# A minibinder against a bacterial dynein gamma chain protein

Our target was a bacterial protein annotated as a dynein gamma chain, or possibly one domain of it. The site we were looking at was a helical stretch of its surface, with charged, polar and hydrophobic side chains close together.

The target sequence: MCTNGINTGQFEQMIDQIDDHIKLERRWAHTLAHNASDAGFETVGEKLHQVQALLDEVRATLDDAKDALEDDAQNASGVTVSLV

The starting minibinder, 94 residues long: SNKGLSPSEKISLLIVAQHLSFILFFVKNGEDLSEKSVKELIEELEDLAEFAKKHSGSTEAVDLIKEVIDALKNGEPKEVIIELIERAIEYLES

In silico complex, binder last:
């Protein structure tokens, strides 16, 4: 796919970094939700659990992007880059 | 202190510092270090160490985070945990 600029490995690495960052945010949202509920802030806790669920959807979409990248790379594998 | 890192690697270290700052805030502001709380903090710190290792390659950052983990596992006082986290943040933001 991106043989002359950003190759598929570089795309995958950048997507992985986004996904790993979202994993950190998801865990923090879970921690905050737990602490909010423990402090009696039930609505805040519920909203933070909703944030956690939305972040899970973001991670699923990032996985889809990685899958598409690998498939696109396979479809483009016959593309020859002639280097001088 | 972090000379030679790519912009992406530097940003990764700042992300770690931000999450350590969140942990620091909660530890400082009355979070009891119960067995449950310690377990949750260790899990969060382990994820941070893996993030730092994978995305920055900084062995220094990983070692500093593991020092916090070790102190938590050893039951060190809250004040020691705070000092270790503050030291890690200072390094990561340098």
């Amino acid at each position: 796919m991106c043989t002359n600029g950003i190759n598929t490995g570089q795309f995958e690495q950048m997507i992985d970094q986004i996904d790993d960052h979202i994993k950190l945010e998801r865990r923090w949202a879970h921690t905050l939700a737990h602490n909010a509920s423990d402090a009696g802030f039930e609505t805040v806790g519920e909203k933070l659990h909703q944030v956690q669920a939305l972040l899970d959807e973001v991670r699923a979409t990032l996985d889809d992007a990685k899958d598409a990248l690998e498939d696109d790379a396979q479809n483009a594998s016959g593309v020859t880059v002639s280097l001088v | 202190s972090n000379k030679g890192l790519s912009p992406s690697e530097k940003i990764s270290l700042l992300i770690v510092a931000q999450h350590l700052s969140f942990i620091l805030f909660f530890v400082k502001n009355g979070e009891d270090l119960s067995e449950k709380s310690v377990k949750e903090l260790i899990e969060e710190l382990e994820d941070l160490a893996e993030f730092a290792k994978k995305h920055s390659g900084s062995t220094e950052a990983v070692d500093l985070i593991k020092e916090v983990i070790d102190a938590l596992k050893n039951g060190e006082p809250k004040e020691v945990i705070i000092e270790l986290i503050e030291r890690a943040i200072e390094y990561l933001e340098s």

Nothing was measured experimentally; the structures and binding effects were all computational predictions. Each candidate added a pair of mutations to the incumbent, the best design up to that point, and those mutations were always in the binder.

## The binder's first and second helices

The first candidate carried Ile23Leu in helix 1 and His55Lys in helix 2; predicted target binding diminished. One mutation rearranged a hydrophobic side chain and the other added positive charge. Neither this candidate nor the starting design could be placed reliably on the target, so no contact explained the difference.

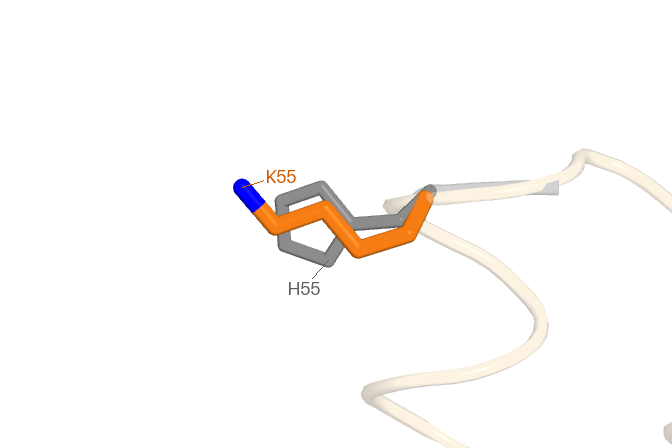
His55Lys with the old binder laid onto the new pose, the old side chain gray and the new one orange; target residues, blue in other close-ups, were too distant to draw. These views use one predicted model apiece and draw its polar contacts as dashes; the text follows the consensus of the predictions, so the two can differ.

What Glu40Gln and Phe51Gln did, basically, was reduce modelled binding. Helix 2 gave up an acid and an aromatic ring for neutral amides, and the binder's position remained uncertain.

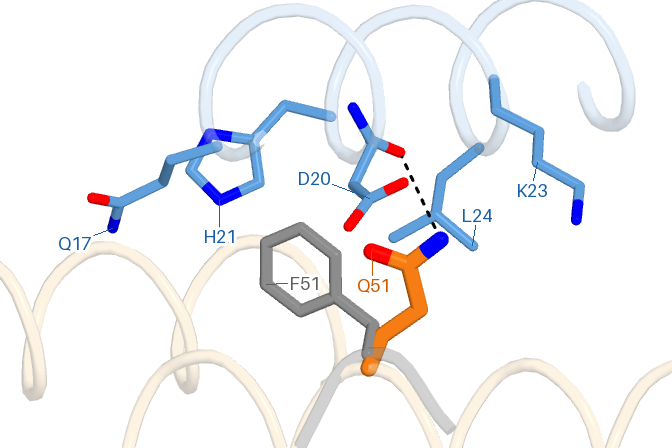
Phe51Gln beside target Gln17, Asp20, His21, Lys23 and Leu24.

For Phe51Ser with His55Thr, the model reported impaired binding. Small hydroxyl-bearing side chains replaced rings on helix 2, again without a trustworthy complex to interpret.

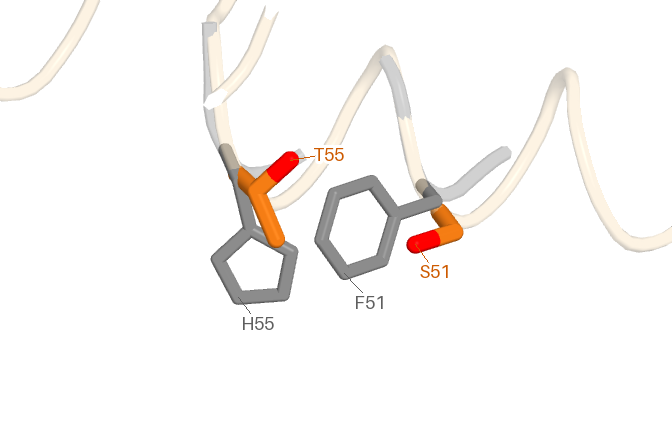
Phe51Ser and His55Thr, with the old binder laid onto the new pose and no target residue near enough to draw.

With Leu48Trp and Lys54Gln, affinity was expected to decrease. Adding bulk and removing a positive charge on helix 2 left the docking unresolved, and the starting design remained the incumbent.

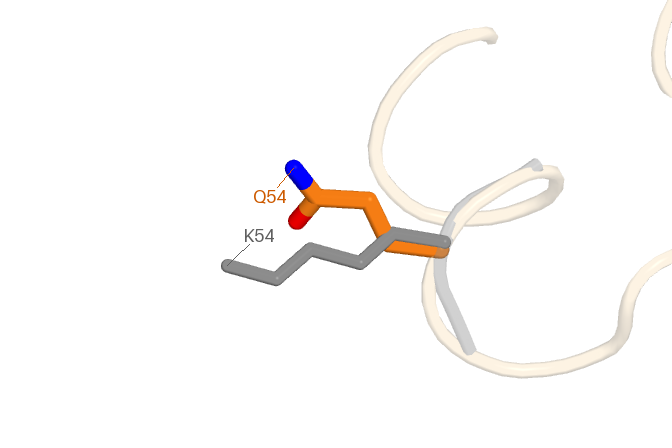
Lys54Gln, with the old binder superimposed on the new pose and no target residue in drawing range.

The Phe22Lys and Glu44Asn variant was predicted to be a far stronger binder than the incumbent, and it took over. Now we had an interface to look at. On helix 1, Lys22 formed a salt bridge with target Glu25 and lay against target Trp28, a natural arrangement for a long chain with a charged tip. On helix 2, Asn44 nestled against target Arg27 and Trp28, hydrogen bonding to that tryptophan's backbone and to target Thr31.

Asparagine's short amide can both donate and accept hydrogen bonds, which plausibly suited this spot better than a longer acid. The mutations arrived together, though, so neither could take the credit alone.

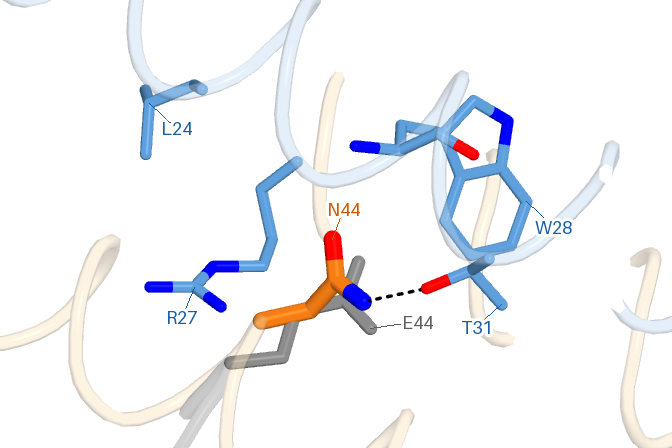
Glu44Asn among target Leu24, Arg27, Trp28 and Thr31.

## Along the target helix from Gln13 to Trp28

Next came Ile15Leu and Ile23Tyr, both on helix 1; computed binding diminished. Position 15 still rested on target His21, position 23 still rested on target Trp28, and binder His19 even picked up contact with His21. The contacts did not explain the decline.

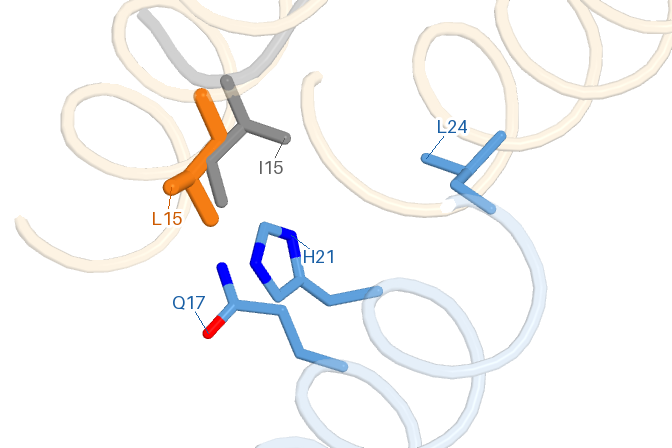
Ile15Leu near target Gln17, His21 and Leu24.

What His19Leu and Leu48Pro did was reduce predicted binding. On helix 1, Leu19 kept the histidine's contact with target Leu24 and added target Trp28, while Pro48 still touched Leu24 as the leucine had.

Elsewhere on helix 2, things shifted. Binder Lys36 and Glu40 let go of target His34, and binder Glu43 stopped packing against target Arg27. In exchange, Glu40 hydrogen bonded to target Asn35, and binder Asp47 paired with target Lys23. Proline lacks the backbone amide hydrogen that a helix relies on, so distortion of helix 2 was a reasonable suspicion.

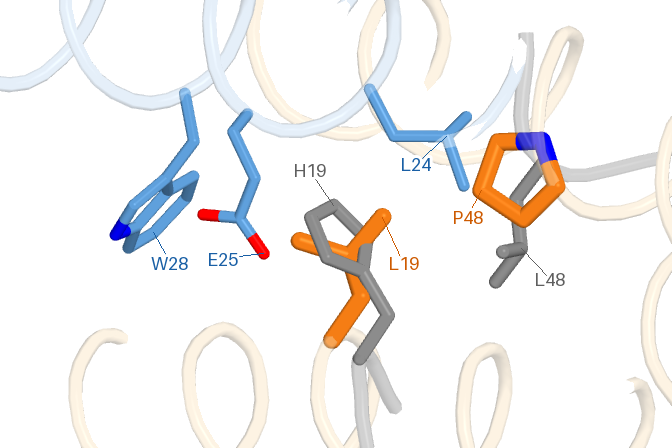
His19Leu and Leu48Pro with target Leu24, Glu25 and Trp28.

The model's output for Ser8Leu and Ser12Gly was improved binding. Near the start of helix 1, Ser8 had only grazed target Gln17. Leu8 lay across target Gln13, Met14 and Gln17, with a backbone hydrogen bond to Gln17. Meanwhile, Gly12 gave up the serine's hydrogen bond to that glutamine and hardly reached it. Perhaps covering the methionine and the glutamines' carbon chains outweighed the loss, or perhaps glycine made room. Both mutations were carried forward.

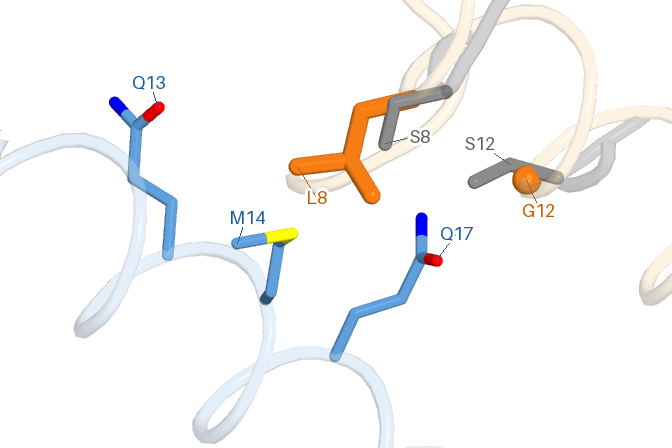
Ser8Leu and Ser12Gly facing target Gln13, Met14 and Gln17.

With Ile23Tyr and Ala71Gly, expected affinity decreased. Tyrosine kept the isoleucine's contact with target Trp28, and binder His19 gained packing against target His21 and Glu25, plus a hydrogen bond to His21. Position 71, on helix 3, had no lasting target contact before or after. Glycine may have loosened that helix, or tyrosine may have fitted less well, but the contacts offered no answer.

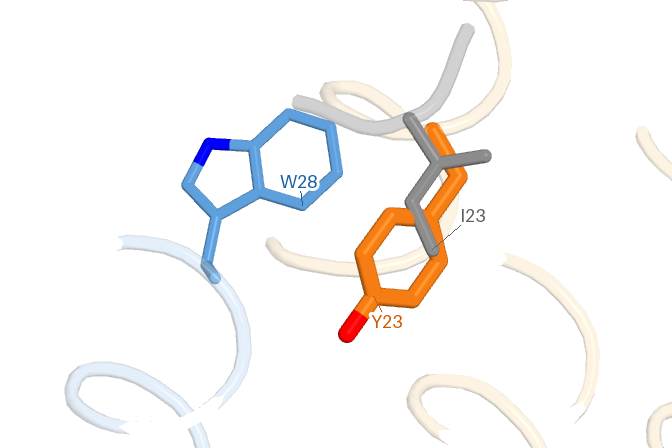
Ile23Tyr next to target Trp28.

## The middle of helix 2 and the start of helix 1

The Asn44Ser and Asp47Ala variant was modelled as a far weaker binder than the incumbent. Ser44 still touched target Arg27, but lost the packing against target Trp28 and the hydrogen bonds to its backbone and to target Thr31. Ala47 could not keep the aspartate's salt bridge to Arg27, and merely brushed that residue and target Leu24. Binder Glu40 also lost its hydrogen bonds to target Thr31 and His34, and binder Glu43 its packing against Arg27. Shortening these side chains seemed to unravel a connected polar network.

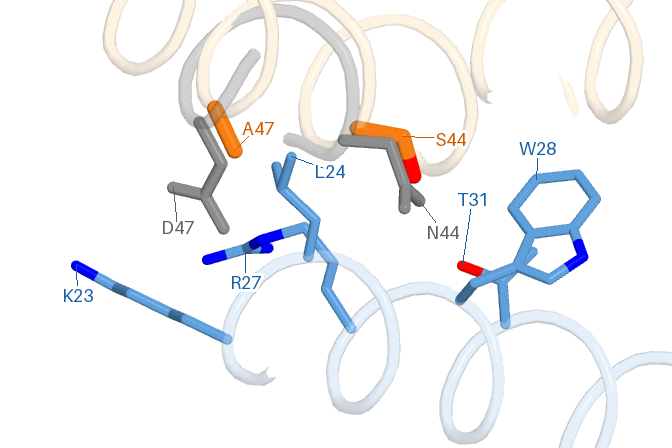
Asn44Ser and Asp47Ala with target Lys23, Leu24, Arg27, Trp28 and Thr31.

Another candidate paired Ile23Tyr with Phe51Lys; predicted binding fell sharply. In the incumbent, Ile23 leaned on target Trp28, and Phe51 spread over target Gln17, Asp20, His21 and Leu24. The candidate could no longer be docked with confidence. A flexible, charged lysine was probably a poor substitute for that broad ring, although the tyrosine may have contributed.

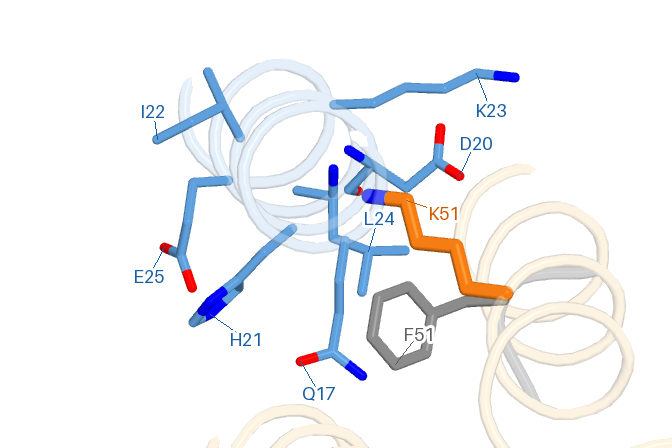
Phe51Lys, with the variant laid onto the earlier design's pose, near target residues including Gln17, Asp20, His21 and Leu24.

What Glu50Arg and Phe51Ile did, basically, was cut computed binding by a wide margin. Again, no dependable complex emerged. Glu50 had formed a salt bridge with target Lys23, so arginine would have set like charges together. Isoleucine kept position 51 hydrophobic but lacked the flat face that had covered the target from Gln17 to Leu24. Either could have been responsible.

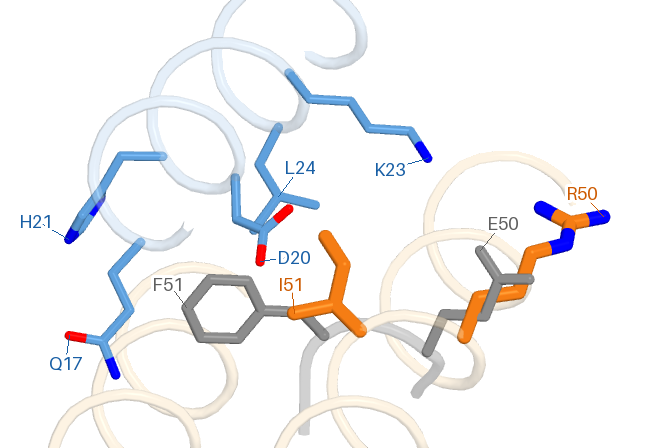
Phe51Ile and Glu50Arg with target Gln17, Asp20, His21, Lys23 and Leu24.

For Leu8Ile and Asn44Ile, the model returned greatly impaired binding. Ile8 reproduced the leucine's contacts. Ile44 sat against target Arg27, Trp28 and Thr31, but without the asparagine's hydrogen bonds. Binder Glu40 lost its bonds to target Thr31 and His34, and binder Lys54 its salt bridge to target Asp16. New hydrogen bonds from binder His19 to target Glu25 and Trp28 evidently did not compensate. The contacts pointed toward position 44, without isolating it.

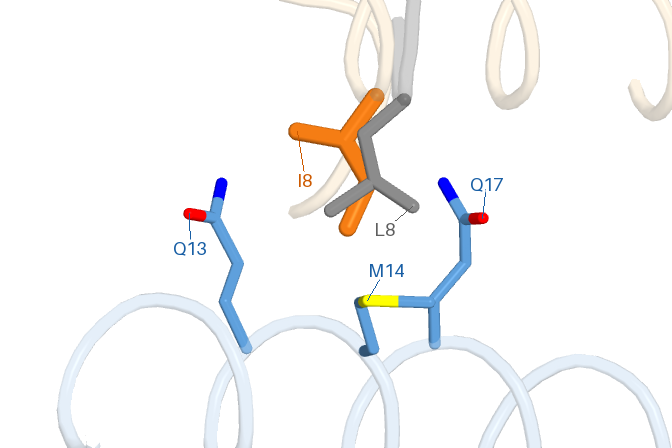
Leu8Ile beside target Gln13, Met14 and Gln17.

In the case of Ile11Val and Ile15Pro, affinity was expected to drop steeply. Val11 lost the isoleucine's faint contact with target Gln17, and Pro15 kept target His21 but no longer reached Gln17. Binder Leu8 also came away from target Gln13 and Met14 and lost its backbone hydrogen bond to Gln17. A proline disturbing this end of helix 1 would account for that pattern.

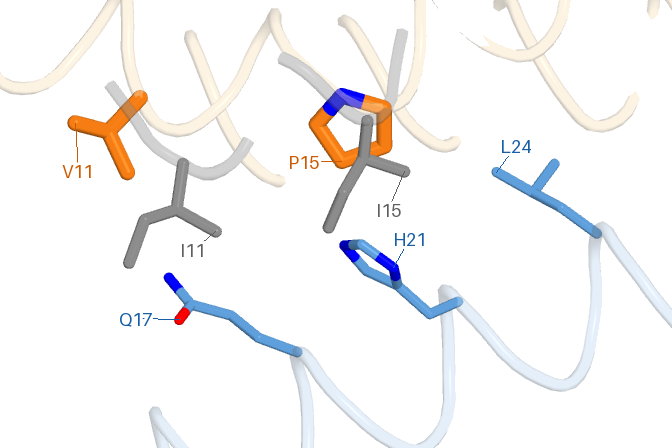
Ile15Pro and Ile11Val near target Gln17, His21 and Leu24.

The Leu8Ile and Asn44Thr variant was a far weaker predicted binder than the incumbent. Position 8 again kept its contacts, whereas Thr44 retained only packing against target Arg27. Binder Glu40 lost its hold on target Thr31 and His34, although binder His19 engaged target Glu25. Threonine is polar, but like serine it probably lacked the reach and geometry of the amide.

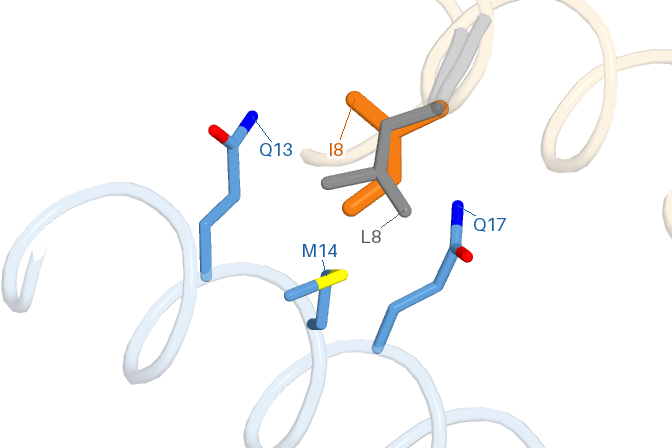
Leu8Ile in this candidate, with target Gln13, Met14 and Gln17.

Then came Ile15Ala with Asn44Tyr; modelled binding was greatly diminished. Where Ile15 had covered target Gln17 and His21, alanine scarcely reached His21. Tyr44 lay against target Leu24, Arg27 and Trp28 but made none of the asparagine's hydrogen bonds. Binder Ile23 lost Trp28, and binder Glu40 lost target Thr31. The likely reading was too little side chain at one position and too much at the other.

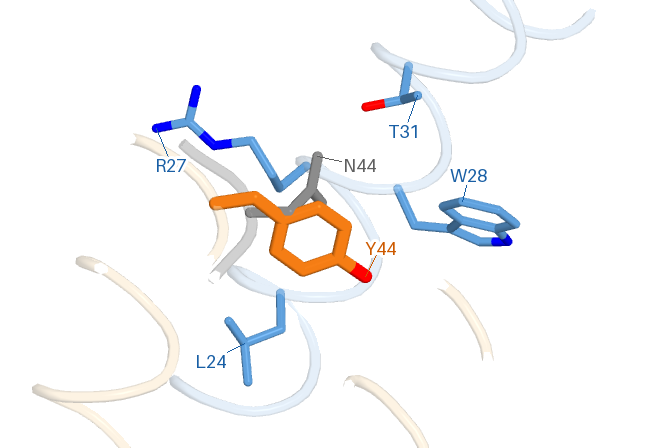
Asn44Tyr among target Leu24, Arg27, Trp28 and Thr31.

## Around target Asn35 and Gln17

What Ile23Met and Ser37Arg did was leave predicted binding about where it was, so the incumbent stayed. Methionine rested on target Trp28 as isoleucine had. On helix 2, the longer Arg37 hydrogen bonded to target Asn35, which serine had only skimmed. Binder His19 engaged target Glu25, while binder Glu40 traded its hydrogen bonds with target Thr31 and His34 for bonding to Asn35. The gains and losses may simply have cancelled.

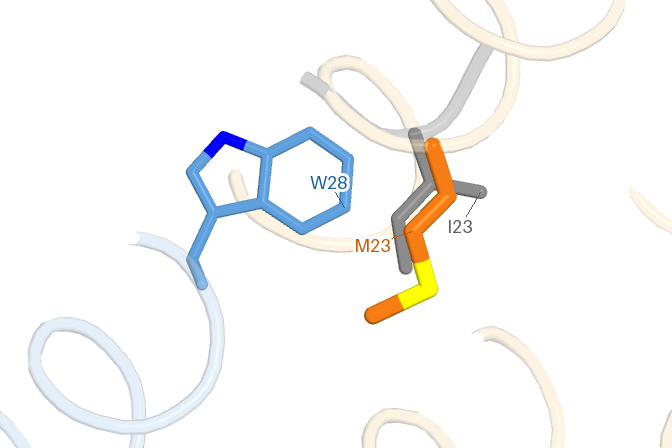
Ile23Met beside target Trp28.

For Ile11Asn and Gly30Gln, the model indicated improved binding. Ile11 had hardly met target Gln17, whereas Asn11 hydrogen bonded to it, a sensible pairing of polar residues. In the loop after helix 1, Gln30 lightly touched target Asn35, where glycine had made no consistent contact. Binder Lys54 lost its salt bridge to target Asp16. The new hydrogen bond was the more obvious explanation, though the loop may have helped, and this candidate became the incumbent.

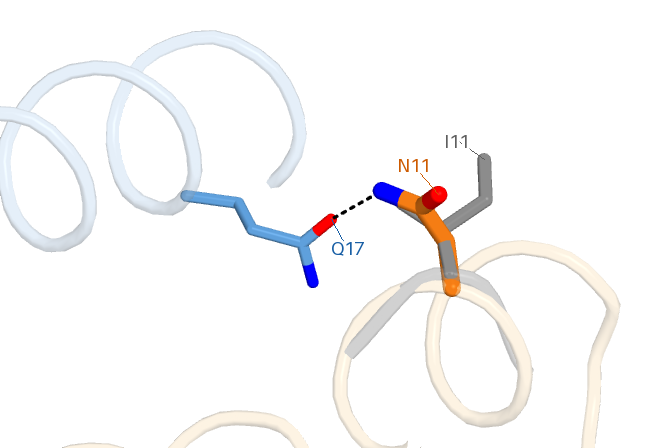
Ile11Asn facing target Gln17.

With Asn11Leu and Phe51Leu, affinity was expected to decrease greatly. Leu11 lost the hydrogen bond and only brushed target Gln17. Leu51 kept target Asp20 and Leu24 but gave up Gln17 and His21. Binder Leu8 lost target Met14 and its backbone bond to Gln17, and binder Ile15 also left that glutamine. Helix 2 gained contacts, from Glu40 to target His30, Asp47 to target Lys23 and Lys54 to target Asp16, but these apparently could not offset the loosening around Gln17.

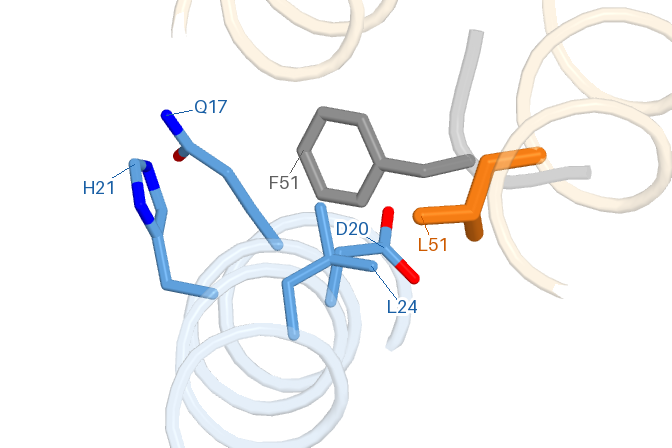
Phe51Leu with target Gln17, Asp20, His21 and Leu24.

## The interface as a whole

The best design overall carried Ser8Leu, Ile11Asn, Ser12Gly, Phe22Lys, Gly30Gln and Glu44Asn. It was predicted to bind far better than the start, through a confidently modelled interface.

Its sequence: SNKGLSPLEKNGLLIVAQHLSKILFFVKNQEDLSEKSVKELIENLEDLAEFAKKHSGSTEAVDLIKEVIDALKNGEPKEVIIELIERAIEYLES

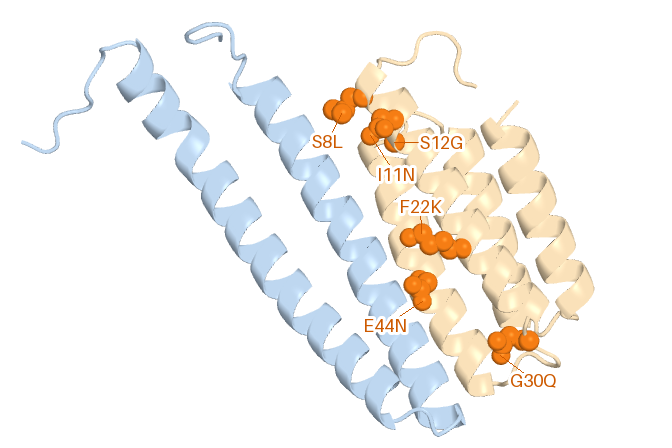
The final complex, with the target pale blue, the binder pale orange and the side chains that differed from the start as orange spheres.

So what did this target want? Around its Gln13, Met14, Gln17 and His21, the predictions favored hydrophobic side chains at binder positions 8 and 15, with a hydrogen-bonding asparagine at 11 and a glycine at 12. They favored a broad aromatic ring at binder position 51, spanning target Gln17 to Leu24. Nearby, binder Leu48 rested on Leu24, and binder Lys54 and His55 offered polar partners to target Asp20.

Around target Trp28, they favored packing from binder His19, Ile23 and Phe26, and a lysine at 22 that also paired with target Glu25. At binder position 44 they favored asparagine's compact amide, bonded to target Thr31 and the Trp28 backbone. Charged binder residues completed that patch: Glu43 and Asp47 met target Arg27, Glu40 met target Thr31 and His34, and Lys36 met target Asp38.

Because mutations came in pairs, advice on any single position remained an inference. Still, the predictions went against every candidate that replaced binder Asn44 or Phe51, put tyrosine at position 23, or placed proline within an interface helix, even when new contacts appeared elsewhere.